Designing a minibinder against a Mucoromycotina Velvet domain-containing protein

The binder covers a largely nonpolar surface on this Velvet domain-containing protein, formed by strands, neighboring loops, a proline-rich stretch near the N-terminus and a helix toward the C-terminus.

Target sequence: MTKTCVPPPLGLIRPSQTSVHFQLVVVQQPIRARSCGFGEKDKRPIDPPVILQLHKESQGSLHRVSTVDNVGLFVVHCQLYSEDGKNLCDHVFHPATIHPPQQGVLSFQEPVLYRNLLGVVVSNGYQLLDTHGDPGIFFVFQDLSVRTEGRYRLKFLFIDLSAGEPLTMSTKVLNEVFSDPFTVYSPKTFPGMTDSTTLSRSLANQGIKLSIRKERRIRKLGDNLYNDVDDQQQQQQQQQQQQQQQQPKTSQ

Starting binder, 68 residues: MRREIFRWAENEQIKQILMKQLLKLVVKNGIDDEEEIREGTESFFELMGLDPDFLEEFMEFVREYRRR

The predicted pose of the binder on its target:
Amino acid sequence: MTKTCVPPPLGLIRPSQTSVHFQLVVVQQPIRARSCGFGEKDKRPIDPPVILQLHKESQGSLHRVSTVDNVGLFVVHCQLYSEDGKNLCDHVFHPATIHPPQQGVLSFQEPVLYRNLLGVVVSNGYQLLDTHGDPGIFFVFQDLSVRTEGRYRLKFLFIDLSAGEPLTMSTKVLNEVFSDPFTVYSPKTFPGMTDSTTLSRSLANQGIKLSIRKERRIRKLGDNLYNDVDDQQQQQQQQQQQQQQQQPKTSQ
Amino acid sequence: MRREIFRWAENEQIKQILMKQLLKLVVKNGIDDEEEIREGTESFFELMGLDPDFLEEFMEFVREYRRR
Repeated sequence: MTKTCVPPPLGLIRPSQTSVHFQLVVVQQPIRARSCGFGEKDKRPIDPPVILQLHKESQGSLHRVSTVDNVGLFVVHCQLYSEDGKNLCDHVFHPATIHPPQQGVLSFQEPVLYRNLLGVVVSNGYQLLDTHGDPGIFFVFQDLSVRTEGRYRLKFLFIDLSAGEPLTMSTKVLNEVFSDPFTVYSPKTFPGMTDSTTLSRSLANQGIKLSIRKERRIRKLGDNLYNDVDDQQQQQQQQQQQQQQQQPKTSQ
Repeated sequence: MRREIFRWAENEQIKQILMKQLLKLVVKNGIDDEEEIREGTESFFELMGLDPDFLEEFMEFVREYRRR
């Protein structure tokens, strides 16, 4: 029996086969970080948070992308590179496990490889307004830290999870971009965190999970795994104009 | 020009993003029946070539959400 019309699963729509040339733009660059070393000390994220905005090339010009279907399946993956962009620095050997040969003593300890870029190294797309009120698609990296001092760049890989190759759990990298170089300082030389930028505050006010620093008490938006789902459900209930028992709210 | 291939089968952060986005669709469409959720996601997983263990991982993700 041949298949007839079958509705898309969960309303997912395959991307159009248009020849779209996406380009990521880093609209808020990393500037500084405090090295967090190999202990369990308080980690300070890269400051300011890195923010990217999706663009497309059309007719030789670069344009901001205002909307897309399934924006949450657009993903940017972040990697740590040397300042010159030539060497992947995502991992580092723990210095306590690297020994020169000792006289008359055999070493039984193997070097241990640790992640050097820590935290949340992926972001899905968010459809939000920029500081001028213009719509765009943004990717936000607020929870990245680095173990070792040095100068680095971040490399960002843009993928579309809805456009994967069948049976492979893989997809083409649609665009990649480097950040500007930034410095990871020792704790003693770290110049300190800065106040949140206007862009960071604008995106946080629209519900993006950012830590906002001001003269006043630092506010943290909720870090609940299901916050995006709960927010969506609350909006649907409000649109239906029904009065009913609320689910517990999570902080934004 | 060849584009780089990104493999995400072992990337737990990307898998979590995918599960969250799928759960948002389940909630948006008001699907309450576990078997309907499973059937609705199976054709998407078949297209993506996902491991059956990942489908079960997603179904447990849904159950944990509902237990809250």

A short binder strand pairs with the target backbone around Thr171. The binder's first helix crosses target Val75 and Val122, its second meets target Leu10 and Leu12, and its third rests on target Tyr226. All structures and changes in binding here are computed from modelled interfaces, not measured. Each trial makes one or more swaps in the current lead, the best binder so far.

Trial 1. With Ser43Tyr and Glu64Trp, the binder is predicted to bind worse. In the second helix, tyrosine packs against target Pro9, which serine only grazes, while in the third, tryptophan gives up glutamate's faint contact with target Tyr226. The binder shifts and its Trp8 loses a backbone hydrogen bond to target Met169, which may outweigh the added packing.

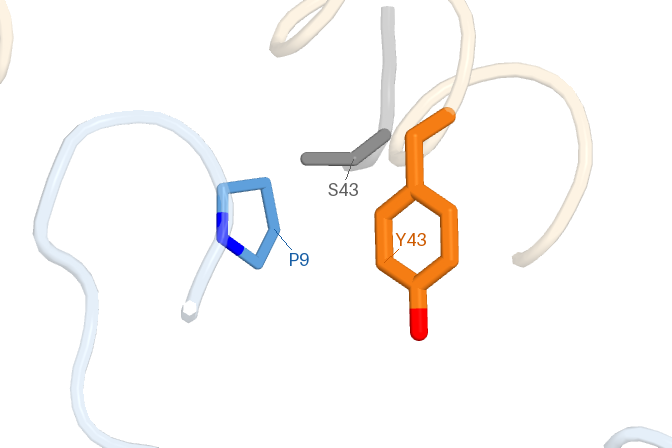
Ser43Tyr beside target Pro9, with the old side chain gray, the new one orange and the target blue. In every panel, a dashed line is a polar contact in that particular model; the text goes by what most predictions agree on, which may be fewer bonds.

Trial 2. Gln16Phe leaves predicted affinity about the same, and the current lead stays. Either side chain reaches from the first helix to target Leu225. The ring suits a nonpolar neighbor, but binder Phe61 loses contact with that same leucine, possibly cancelling any gain.

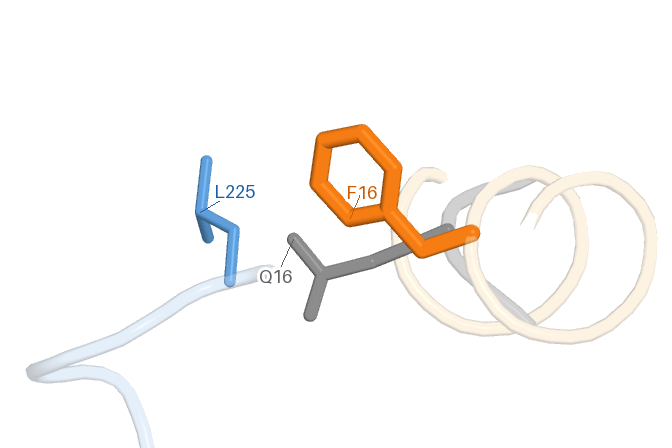
Gln16Phe beside target Leu225.

Trial 3. The pair Glu4Lys and Leu25Val is predicted to be harmless, but brings no gain and is dropped. Just before the binder's strand, lysine turns a like-charge approach to target Glu176 into a salt bridge, yet sits near positive target Lys155, so one repulsion may replace another. In the first helix, valine keeps leucine's contacts with target Leu10 and Leu12.

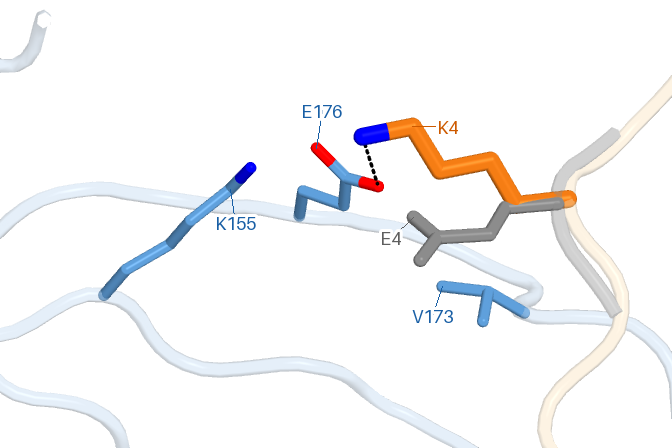
Glu4Lys with target Lys155, Val173 and Glu176.

Trial 4. Arg7Glu with Leu47Ala outperforms the current lead in silico, and both swaps are carried forward. On the strand, glutamate lies against target Ser170 as arginine does. In the second helix, leucine's packing against target Arg14 gives way to a backbone hydrogen bond with that residue. These contacts do not clearly explain the gain, and neither swap can be credited alone.

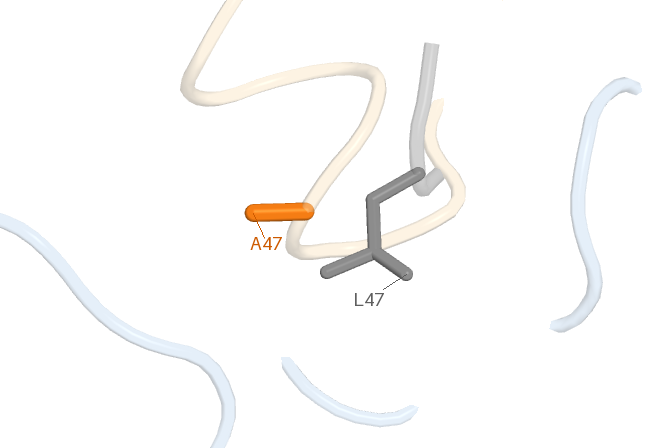
Leu47Ala, with the old binder overlaid on the new pose and no target residue near enough to draw.

Trial 5. Trp8Tyr is predicted to be helpful and joins the current lead. In the loop after the strand, tyrosine preserves the packing against target Leu161, Met169 and Ser170 and the backbone bond to Met169, and also reaches target Thr171. The smaller ring may let the binder settle more favorably: the pose moves, and binder Lys20 gains a hydrogen bond to target Asn124, although some loop contacts disappear.

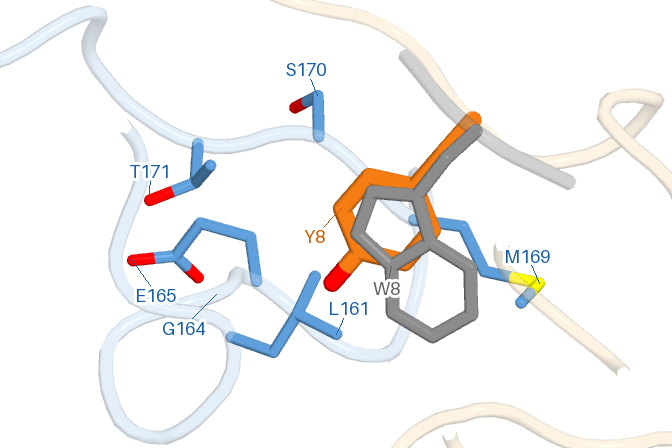
Trp8Tyr among target Leu161, Met169, Ser170 and Thr171.

Trial 6. Predicted affinity is far lower with Tyr8Arg and Lys15Ala. The binder can no longer be placed reliably, so only the old contacts offer clues. Tyrosine nestles against target Leu161 and Met169, whereas the lysine, in the first helix, merely brushes Met169. A charge in the aromatic site is the likelier cause, though it is not tested alone.

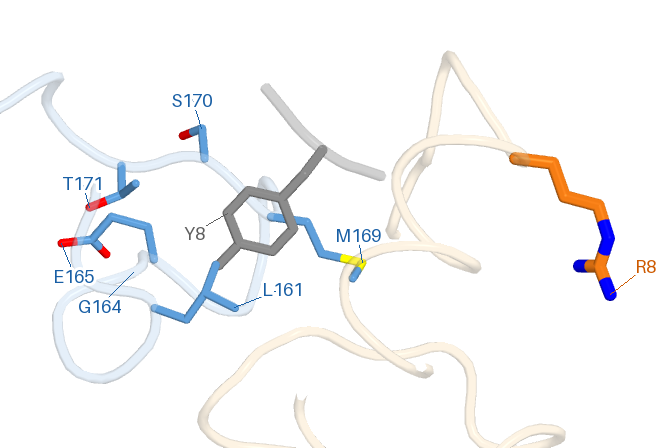
Tyr8Arg overlaid on the earlier pose, near target Leu161, Met169 and Thr171.

Trial 7. Tyr65Arg underperforms in silico. This third-helix position has no stable target contact in either the current lead or the variant, so there is no local explanation. The effect may be indirect, as the binder moves and its Lys20 loses the bond to target Asn124.

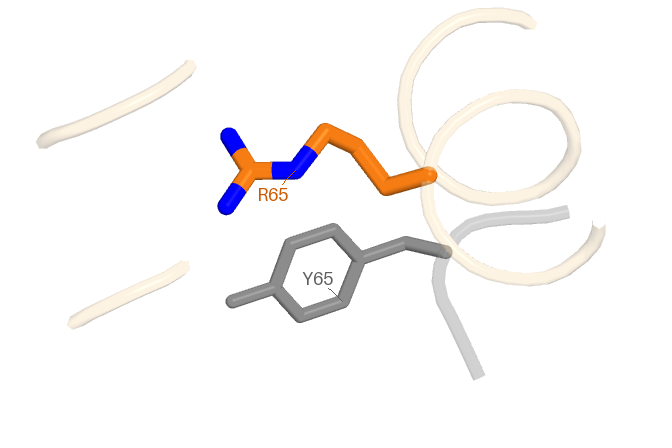
Tyr65Arg, with the old binder overlaid on the new pose and no target residue within drawing range.

Trial 8. Together, Gln13Glu and Leu50Val are predicted to be very harmful, leaving no dependable pose. From the first helix, glutamine hydrogen-bonds to the backbone of target Gly119 and Val121, while the loop leucine only skims target Met169. Glutamate lacks the amide's hydrogen-bond donor and adds a charge, a plausible cause, although the valine may contribute.

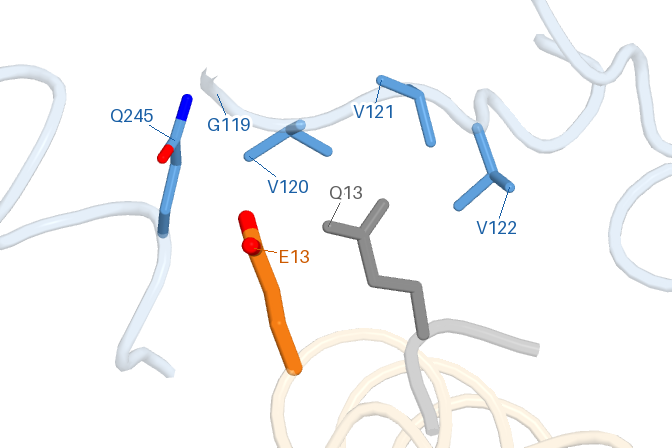
Gln13Glu overlaid on the earlier pose, near target Gly119, Val120, Val121 and Val122.

Trial 9. The Ile17Gln variant is predicted to bind far worse. Isoleucine, in the first helix, sits against target Val75, Val122 and Asn124; with glutamine, the binder's placement becomes uncertain. Burying a polar amide against valines probably costs hydration that the site cannot repay.

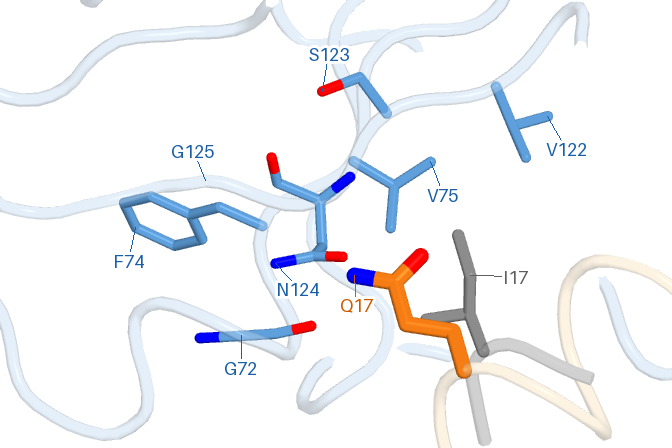
Ile17Gln overlaid on the earlier pose, near target Val75, Val122 and Asn124.

Trial 10. Glu4Asp with Met48Phe gives much lower predicted affinity. The shorter aspartate keeps the backbone bond to target Val173 but no longer packs there. In the second helix, flexible methionine lightly touches target Leu12, Leu73 and Leu161, among others, whereas phenylalanine presses on target Arg14 and Ser162 in a shifted pose. Either the lost packing or the rigid ring could be responsible.

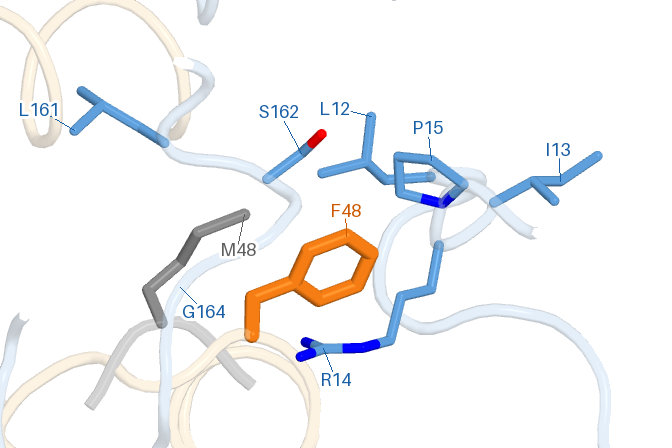
Met48Phe near target Arg14 and Ser162, with the old binder overlaid on the new pose.

Trial 11. Gly49Tyr underperforms by a wide margin in silico. The glycine lies in a loop just within reach of target Pro166 and Met169, and the variant yields no trustworthy complex. The loop may need glycine's small size or its unusual backbone freedom.

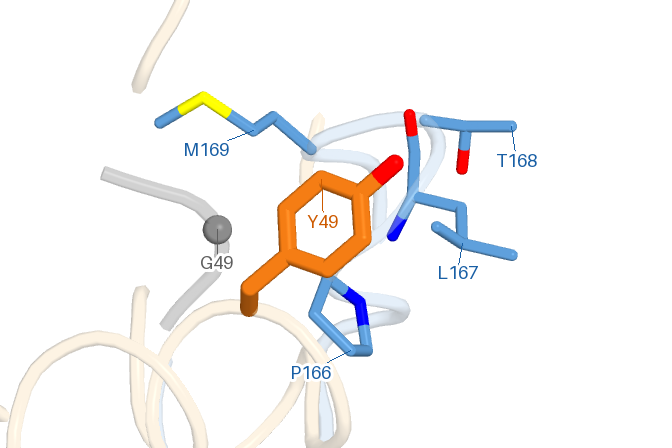
Gly49Tyr overlaid on the earlier pose, beside target Pro166, Leu167, Thr168 and Met169.

Trial 12. Gly49Trp is predicted to be strongly harmful. Despite its bulk, tryptophan makes only glancing contact with target Pro166 and Leu167. The binder shifts, losing Glu4's packing against target Val173 and Lys20's bond to target Asn124. This again suggests that the loop cannot accommodate a large ring.

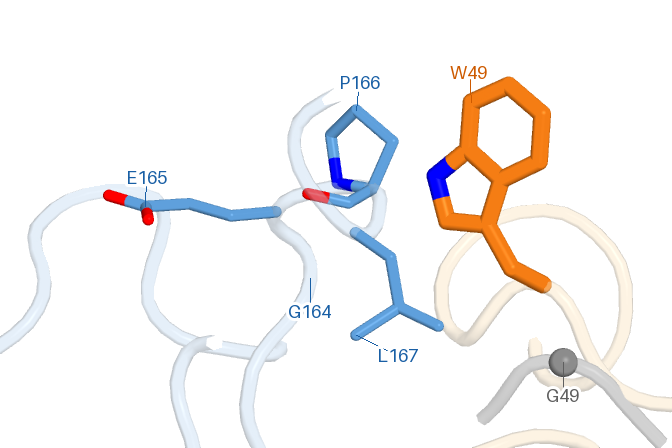
Gly49Trp near target Pro166 and Leu167, with the old binder overlaid on the new pose.

Trial 13. With Ile5His and Tyr8Trp, the binder is predicted to bind much worse. On the strand, histidine retains isoleucine's contacts with target Thr171 and Lys172 and adds target Glu165. Tryptophan loses tyrosine's contact with Thr171, and the pose changes. Undoing trial 5 probably explains part of the loss, but histidine's share is unknown.

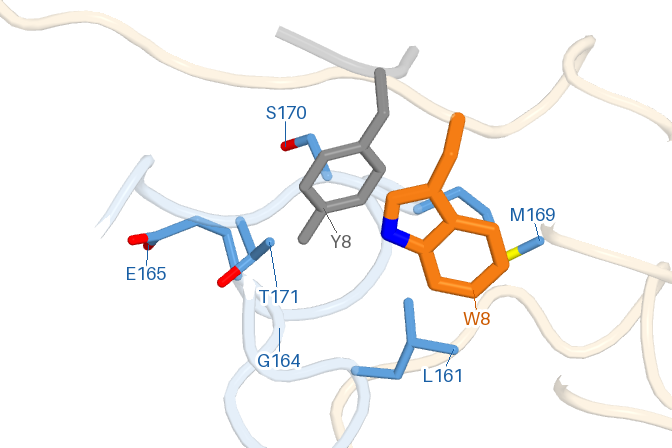
Tyr8Trp among target Leu161, Met169, Ser170 and Thr171.

Trial 14. Gly40Phe and Ala47Trp give higher predicted affinity, and both enter the current lead. The old second-helix residues hardly reach the target. Phenylalanine now covers target Pro9 and Leu10, while tryptophan spreads over target Val6, Pro8, Pro9, Leu12, Arg14, Leu73 and Ser162. Aromatic rings stack well on prolines, which may explain the joint gain.

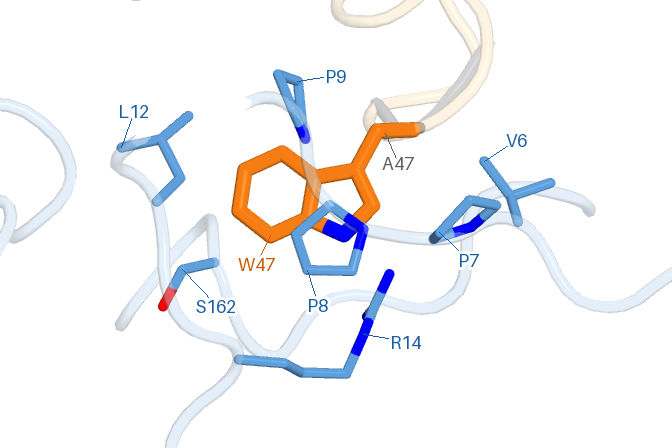
Ala47Trp near target Val6, Pro8, Pro9, Leu12 and Arg14, with the old binder overlaid on the new pose.

Trial 15. Phe54Leu is predicted to be harmless, with no real gain, and is not kept. Neither side chain at this loop position holds a lasting target contact, which fits the neutral result, although binder Met48 slips away from target Leu73.

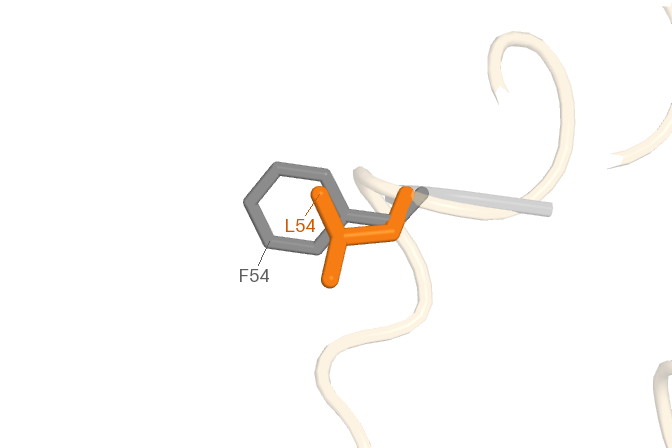
Phe54Leu, with no target residue close enough to show.

The best design is that of trial 14, predicted to bind far better than the start, from which it differs by Arg7Glu, Trp8Tyr, Gly40Phe and Leu47Trp.

Final binder: MRREIFEYAENEQIKQILMKQLLKLVVKNGIDDEEEIREFTESFFEWMGLDPDFLEEFMEFVREYRRR

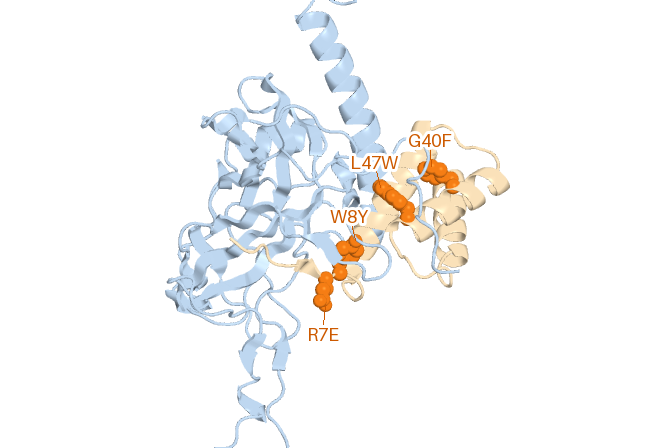
The final complex, with the target pale blue, the binder pale orange and the side chains changed from the start as orange spheres.

The predictions favor a binder that pairs its strand with the target backbone and covers the nonpolar surface alongside. Binder Phe6 lies on target His77, Leu157 and Ile159, and binder position 8 does better with tyrosine than tryptophan. The first helix needs a hydrophobic residue at 17 and probably a neutral hydrogen-bond donor at 13, while its Lys20 links to target Asn124, Tyr126 and Asp228. Aromatic residues at binder positions 40 and 47 are favored as a pair against the proline-rich stretch. In the final model, binder Phe61, Tyr65 and Arg68 gather around target Tyr226.

The predictions disfavor a polar residue at binder position 17 and large rings in place of binder Gly49. Less certainly, because those swaps come in pairs, they also argue against arginine at 8, glutamate at 13 and phenylalanine at 48.